The target was an Asp23/Gls24 family envelope stress response protein from Pseudonocardiaceae.

Target sequence: MPTTDRSPTEQLSEHIGDAVRGHPAVLRAHGGAFGEIASHLPGRQVTGVRVAEDGAVEIGVVALLDRPLPETAAELRDLVREAAGPVPVHITIAEVELPGDVQEDR

Starting nanobody, numbered sequentially along its chain: EVQLVESGGGLVQAGGSLRLSCAASGSTSSIIKRRWYRQAPGKQRELVASINSEGIAYYVDSVKGRFTISRDNAENTLYLQMNSLKPEDTAVYYCWDIVRGGGYYAYWGQGTQVTVSS

The two are predicted to dock like this:
């Protein structure tokens, strides 16, 4: 009976992606200006997560600007290191969004 | 447009538990991220926990292991289970949703008071 278990690298890319998308300021994953921040897995893609062969991790996101961006970036690096260990982590905040004024629900 | 109403606050002894609820109504299918905030007297409003549409949660360090955020998509209700409560958890708790429509819009509830006595 062949196993359907995913490889450790595939599980890592998905785990990192889940952690990043769970961050309160992350609105969605972002693949970079040219789609370069992505993990290509069998039959699918994890947008916004790139794990290099040496273990370094690159992250691309669209972030909500309701807190200082350096704090968001630091928290994202921490989440990635919890998932992937003490590796270099590079955060690209490709787009920034401000929430609209809810009193102007017009 | 989304309306949020919190409930479940009250007075509880240290070490006790409370479960907060936040009912959402209106255009709820567009909610992409939900958060609990709290504001103690004389302090700034602070994030407590967040949950995205996939059910993935995030907690600030001061509540990890004690608080659990969850959601019921069928009822459009957000929950915060608060265990091992401490006096420093005393605050008004607010739910907050961000909605995607022609942009990103945030909606606040009116808040519910939680008081933890020693």
């Amino acid at each position: 009976m062949p196993t359907t278990d995913r490889s450790p690298t595939e599980q890592l890319s998905e785990h990192i992606g889940d952690a990043v998308r769970g961050h309160p300021a992350v609105l969605r994953a972002h693949g970079g200006a040219f789609g370069e921040i992505a993990s290509h897995l069998p039959g699918r893609q994890v947008t916004g997560v790139r794990v290099a062969e040496d273990g370094a991790v690159e992250i691309g996101v669209v972030a909500l600007l309701d807190r200082p961006l350096p704090e968001t970036a630091a928290e994202l690096r921490d989440l990635v290191r919890e998932a992937a260990g003490p590796v270099p982590v590079h955060i690209t905040i490709a787009e920034v969004e401000l929430p609209g004024d809810v009193q102007e629900d017009r | 447009e989304v309306q949020l109403v919190e409930s479940g606050g009250g007075l509880v002894q240290a070490g006790g538990s409370l479960r907060l609820s936040c009912a959402a109504s209106g255009s709820t299918s567009s909610i992409i991220k939900r958060r609990w905030y709290r504001q103690a007297p004389g302090k700034q409003r602070e994030l407590v926990a967040s949950i995205n549409s996939e059910g993935i949660a995030y907690y600030v360090d001061s509540v990890k292991g004690r608080f659990t955020i969850s959601r019921d998509n069928a009822e459009n209700t957000l929950y915060l289970q608060m265990n091992s409560l401490k006096p420093e958890d005393t605050a008004v708790y607010y739910c907050w949703d961000i909605v995607r429509g022609g942009g990103y819009y945030a909606y606040w509830g009116q808040g519910t008071q939680v008081t933890v006595s020693s």

All structures and outcomes here were computed, and none was measured in an experiment.

## Variant 1

The starting nanobody, the first baseline, received four substitutions: I to M at position 32, N to L at 52, Y to S at 58 and R to Y at 100. Predicted affinity fell sharply, and no reliable pose emerged. The binder's N52 had hydrogen-bonded to the backbone of target R21, while its Y58 had rested on target H23, P24 and L79. Leucine cannot make that bond and serine covers little surface, but no single substitution could be blamed.

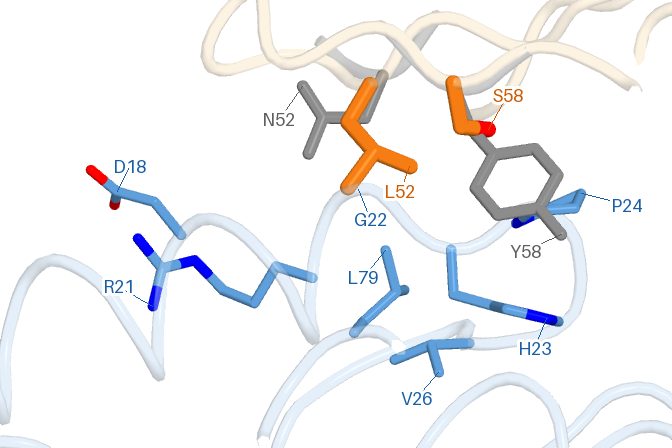
Y to S at 58 and N to L at 52, overlaid on the baseline pose near target R21, H23, P24 and L79, with old side chains gray, new ones orange and target residues blue. Here and below, any dashes link polar atoms that lie close in one sampled model; a bond that most other predictions lack is treated as absent in the text.

## Variant 2

Changing I to F at position 98 gave a far poorer predicted binder. This CDR3 isoleucine had packed against target L64, and with phenylalanine the complex could not be placed confidently. Both are hydrophobic, so the ring's size or shape was probably the obstacle.

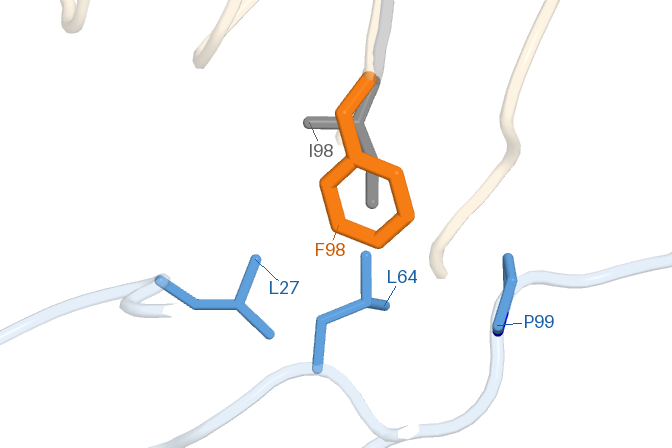
I to F at 98, overlaid on the baseline pose near target L27, L64 and P99.

## Variant 3

This variant combined I to T at position 32, K to L at 33, N to D at 52 and I to Y at 56. It underperformed severely in silico, with no dependable pose. In CDR1, K33 had donated hydrogen bonds to the target backbone at R21, H23 and V26. Neither leucine at 33 nor charged aspartate at 52 can donate such bonds through its side chain, a plausible but unisolated cause.

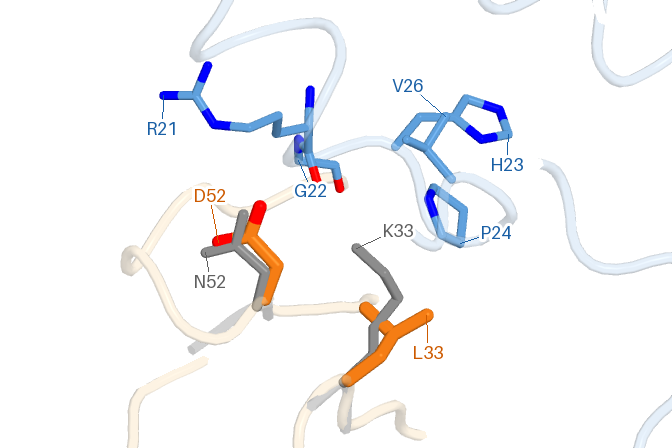
K to L at 33 and N to D at 52, overlaid on the baseline pose near target R21, H23 and V26.

## Variant 4

With A to R at position 106, predicted binding was improved. The CDR3 alanine had only grazed target G100 and V102. Arginine packed against target P99 and D101, formed a salt bridge with D101, and made a backbone-to-backbone hydrogen bond with G100. Its length and positive charge apparently suited this acidic loop, and the variant became the baseline.

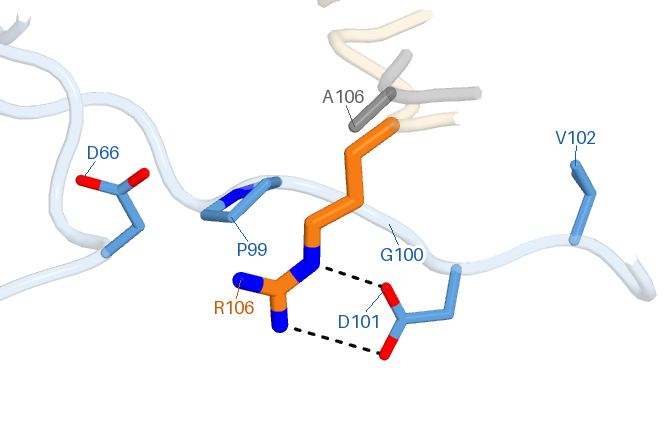
A to R at 106, with target P99, G100, D101 and V102.

## Variant 5

Substituting Y to Q at position 58 greatly reduced predicted binding. The CDR2 tyrosine's contacts with target H23, P24 and L79 gave way to an uncertain pose. Because this substitution stood alone, it suggested that a flexible polar side chain could not replace a broad ring on this patch.

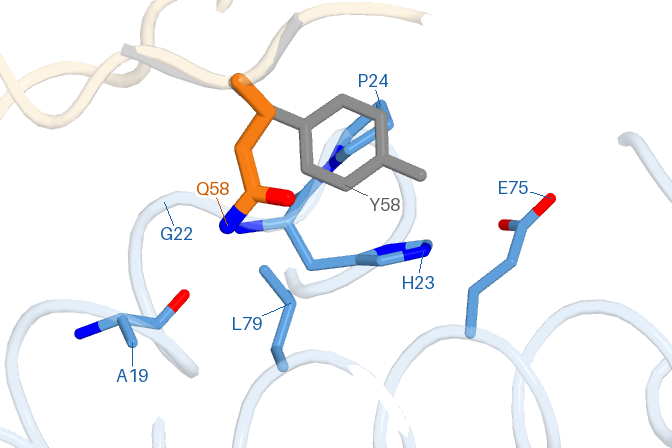
Y to Q at 58, overlaid on the baseline pose near target H23, P24 and L79.

## Variant 6

R to I at position 35, S to M at 50, I to Q at 56 and W to E at 96 together made a much poorer predicted binder. The modelled pose was unreliable. The binder's R35 had packed on target P24, hydrogen-bonded to its backbone and formed a salt bridge with target D66. Isoleucine offers neither polar interaction. Methionine at 50 might also have crowded P24, and glutamate at 96 might have repelled D66.

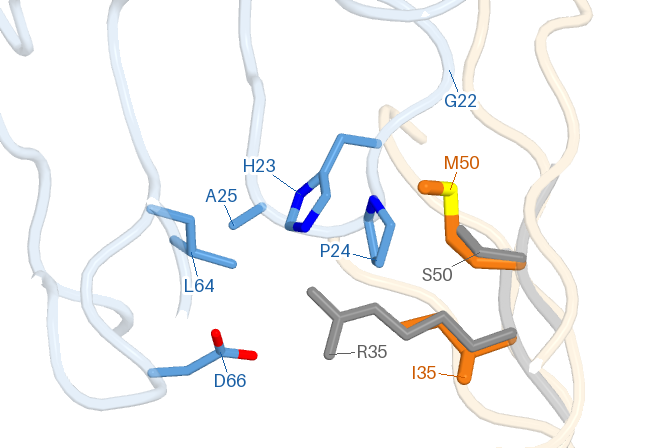
R to I at 35 and S to M at 50, overlaid on the baseline pose near target P24 and D66.

## Variant 7

The substitutions were R to Y at position 35, I to T at 56, Y to F at 58 and Y to N at 104. Predicted affinity fell steeply, leaving no trustworthy pose. The charge that paired with target D66 was removed again, as was the ring at 104 that had lain against target L27 and E97. In such company, phenylalanine at 58 could not be judged.

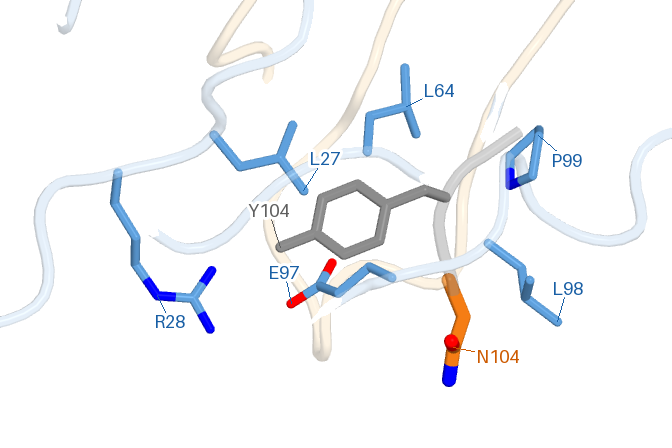
Y to N at 104, with target L27, R28 and E97.

## Variant 8

A variant with Y to W at position 58 outperformed the baseline in silico and replaced it. Tryptophan kept the packing on target H23, P24 and L79 and also reached E75. Taken with the glutamine result, this suggested that the patch rewarded a large aromatic surface.

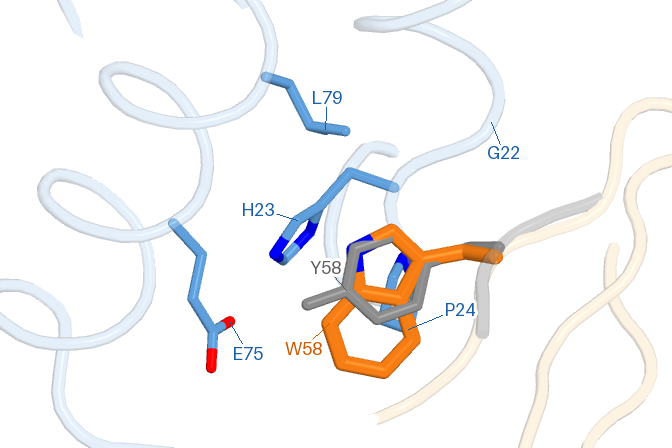
Y to W at 58, with target H23, P24, E75 and L79.

## Variant 9

I to L at position 56 left predicted binding essentially unchanged. Isoleucine had touched target D18 and G22, whereas leucine touched D18 and R21. The two isomers seemed to cover this helix about equally well, and the baseline kept isoleucine.

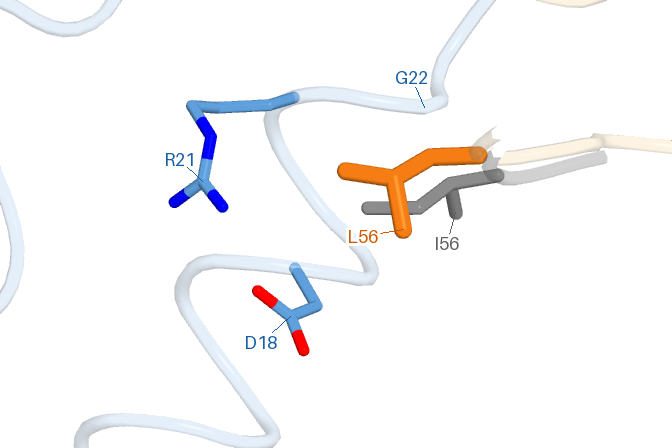
I to L at 56, with target D18, R21 and G22.

## Variant 10

Combining S to G at position 29, I to L at 56, A to T at 57 and I to L at 98 raised predicted affinity, and all four were carried forward. The binder's G29 had no steady contact, its T57 brushed target G22, and its L98 packed on target L64 as isoleucine had. Leucine at 56 again shifted toward target R21, but it had been neutral alone.

Elsewhere, binder E54 no longer sat close to the like charge of target D18. However, binder K33 lost its bond to the R21 backbone, and binder D61 approached the like charge of target E82. These mixed changes did not clearly explain the gain.

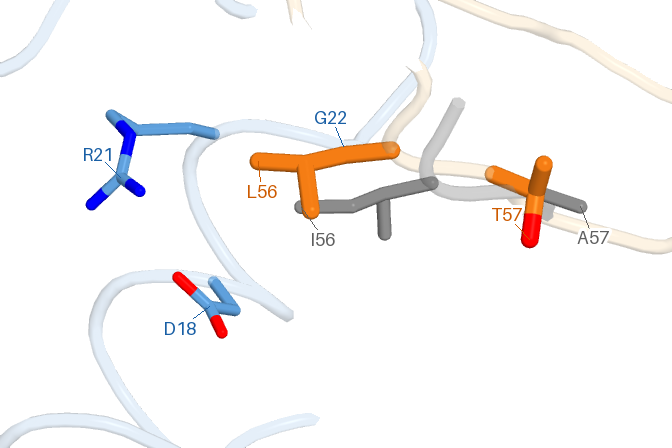
I to L at 56 and A to T at 57, with target D18, R21 and G22.

## Variant 11

Predicted binding was reduced by L to K at position 56. Lysine formed a salt bridge with target D18 but gave up leucine's packing on target R21. The binder's K33 also regained its R21 backbone bond, and the D61 repulsion disappeared, yet these apparent gains were not enough. A positive charge beside R21, or the cost of stripping water from lysine, may have outweighed them.

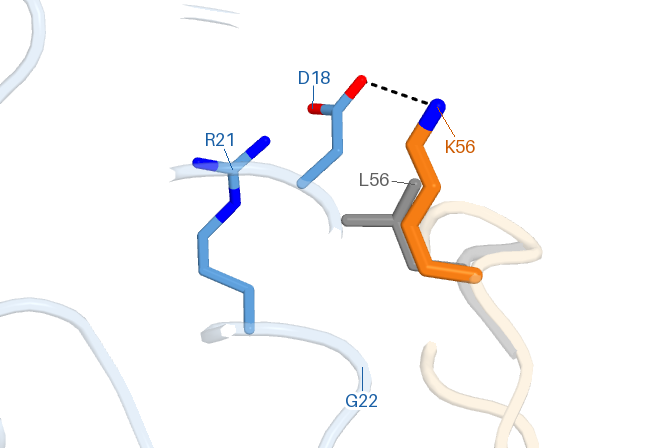
L to K at 56, with target D18, R21 and G22.

## Variant 12

With Y to R at position 105, predicted affinity held about level, and the baseline stood. Tyrosine had packed on target G100, which arginine barely reached, so that packing probably contributed little.

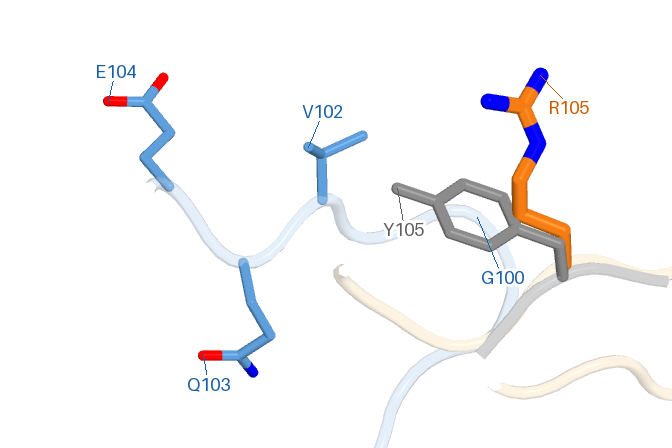
Y to R at 105, with target G100, V102 and E104.

## Variant 13

Y to F at position 104 performed like the baseline in silico and was not kept. Phenylalanine preserved the packing on target L27 and E97 and the main-chain hydrogen bond with target G100. The tyrosine hydroxyl therefore appeared dispensable.

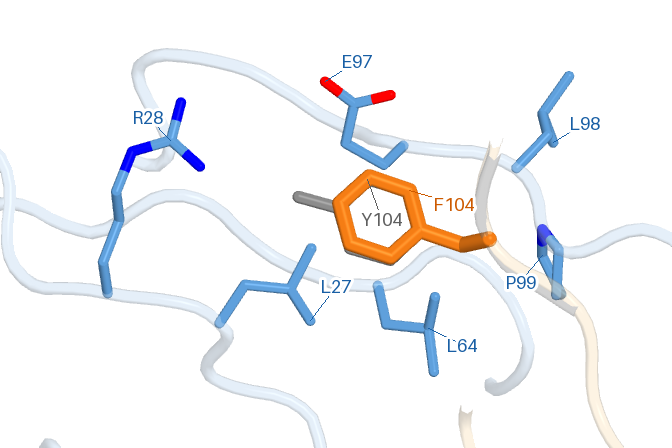
Y to F at 104, with target L27 and E97.

## Variant 14

G to D at position 55 made no real difference to predicted binding and was set aside. Neither residue made lasting contact with the target, so the added charge presumably faced solvent.

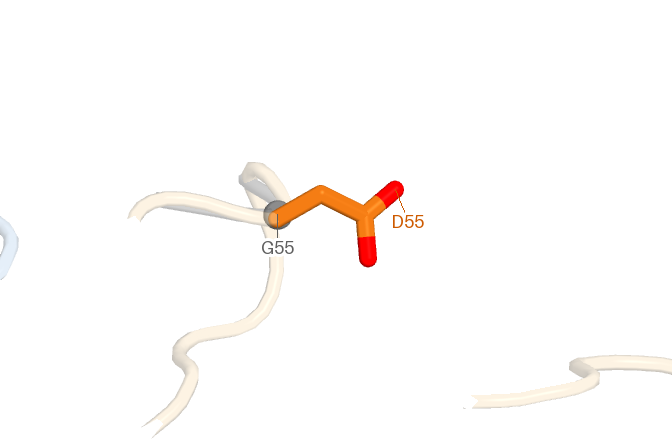
G to D at 55, with no target residue near enough to draw.

## Variant 15

After V to S at position 99, predicted affinity stayed about the same. Neither side chain steadily engaged the target. The repulsion between binder D61 and target E82 vanished without evident benefit, and valine was retained.

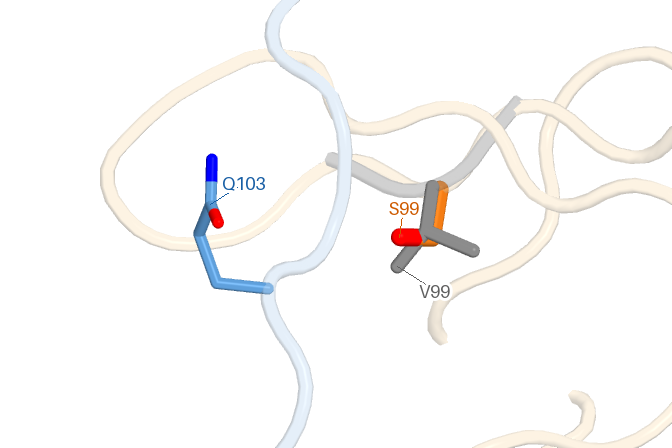
V to S at 99, with target Q103.

## Variant 16

This variant carried S to D at position 50, L to F at 56, Y to H at 104 and Y to G at 105. It underperformed heavily in silico and lacked a credible pose. The binder's small S50 had sat against target P24, where a charge could be costly to bury. The packing of binder L56 on the target helix and of Y104 on target L27 might also have suffered, but these effects could not be separated.

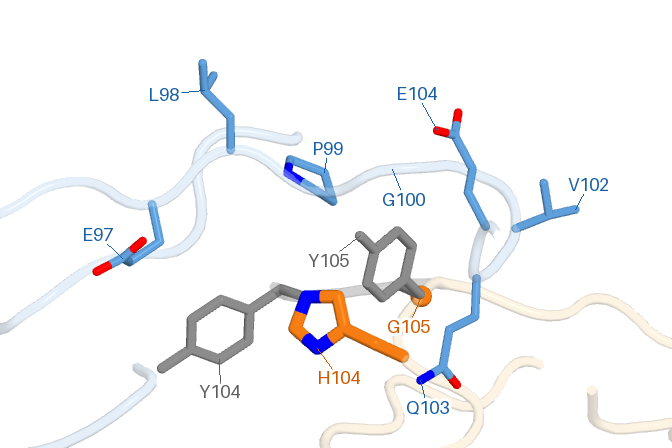
Y to H at 104 and Y to G at 105, overlaid on the baseline pose near target E97, P99 and G100.

## Variant 17

Predicted binding was unaffected by T to V at position 28, so threonine stayed. This CDR1 position made no consistent target contact with either residue.

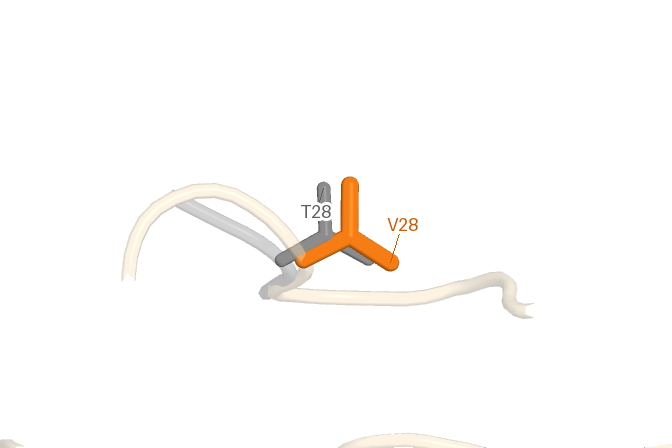
T to V at 28, with no target residue near enough to draw.

## Variant 18

Y to V at position 105 gave a comparable predicted binder and was not adopted. Valine traded tyrosine's packing on target G100 for glancing contacts with G100, D101 and V102. Like arginine, it suggested that this position did not need a ring.

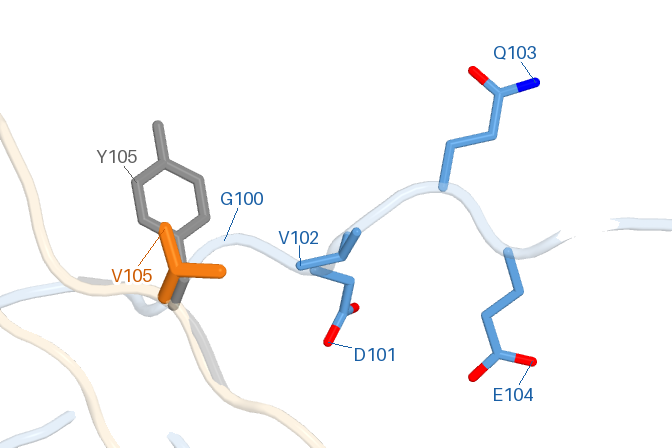
Y to V at 105, with target G100, D101 and V102.

## Variant 19

With T to S at position 57, predicted affinity scarcely moved, and the baseline remained. Both residues only skimmed target G22, so threonine's methyl group seemed to add little.

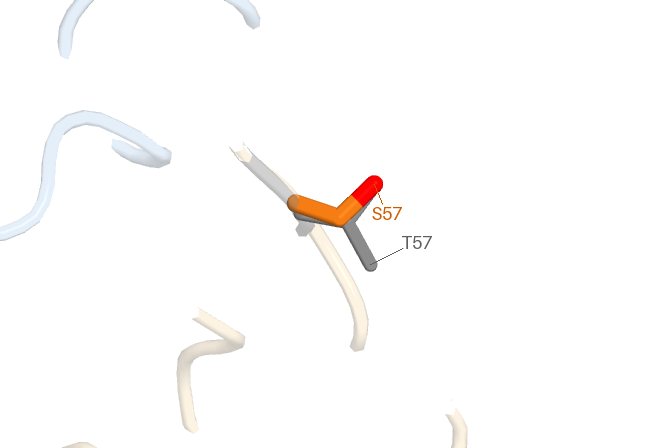
T to S at 57, with no target residue near enough to draw.

## What the predictions favored

The best design was variant 10, a far better predicted binder than the start, with a confidently modelled interface. It carried S to G at position 29, I to L at 56, A to T at 57, Y to W at 58, I to L at 98 and A to R at 106.

Final sequence: EVQLVESGGGLVQAGGSLRLSCAASGSTGSIIKRRWYRQAPGKQRELVASINSEGLTWYVDSVKGRFTISRDNAENTLYLQMNSLKPEDTAVYYCWDLVRGGGYYRYWGQGTQVTVSS

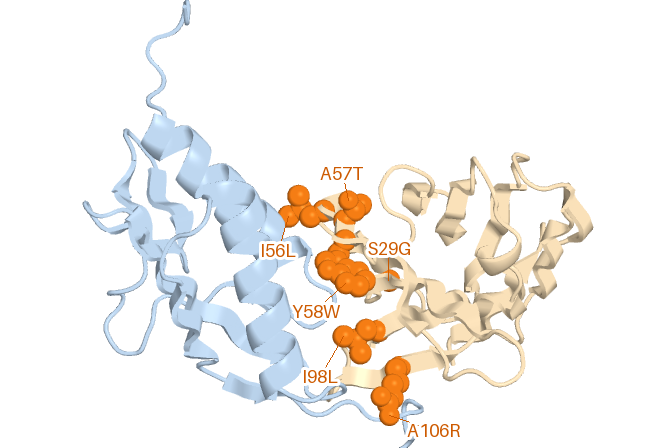
The whole final complex, with the target pale blue, the binder pale orange and side chains that differ from the start as orange spheres.

The predictions favored a binder that surrounded target P24. The clearest preference was a large aromatic at binder position 58, with tryptophan best among those tried, covering target H23, P24 and L79. Binder L47 and S50 also packed on P24, while K33, R35 and N52 donated hydrogen bonds to the nearby target backbone. Those donors looked worth preserving, although they were only ever replaced alongside other residues. Salt bridges joined binder R35, E54 and K64 to target D66, R21 and E82, respectively.

Along CDR3, the predictions favored arginine at 106 for target D101 and isoleucine or leucine at 98 against target L64. Tyrosine and phenylalanine served equally at 104, against target L27 and E97. In CDR2, position 56 suited isoleucine or leucine beside target D18. Binder positions 28, 55, 57, 99 and 105 tolerated the single substitutions tried.

The predictions argued against glutamine at 58, phenylalanine at 98 and lysine at 56, even with its new salt bridge. They also disfavored every combination that replaced K33, R35, S50 or N52 around the target's P24 loop.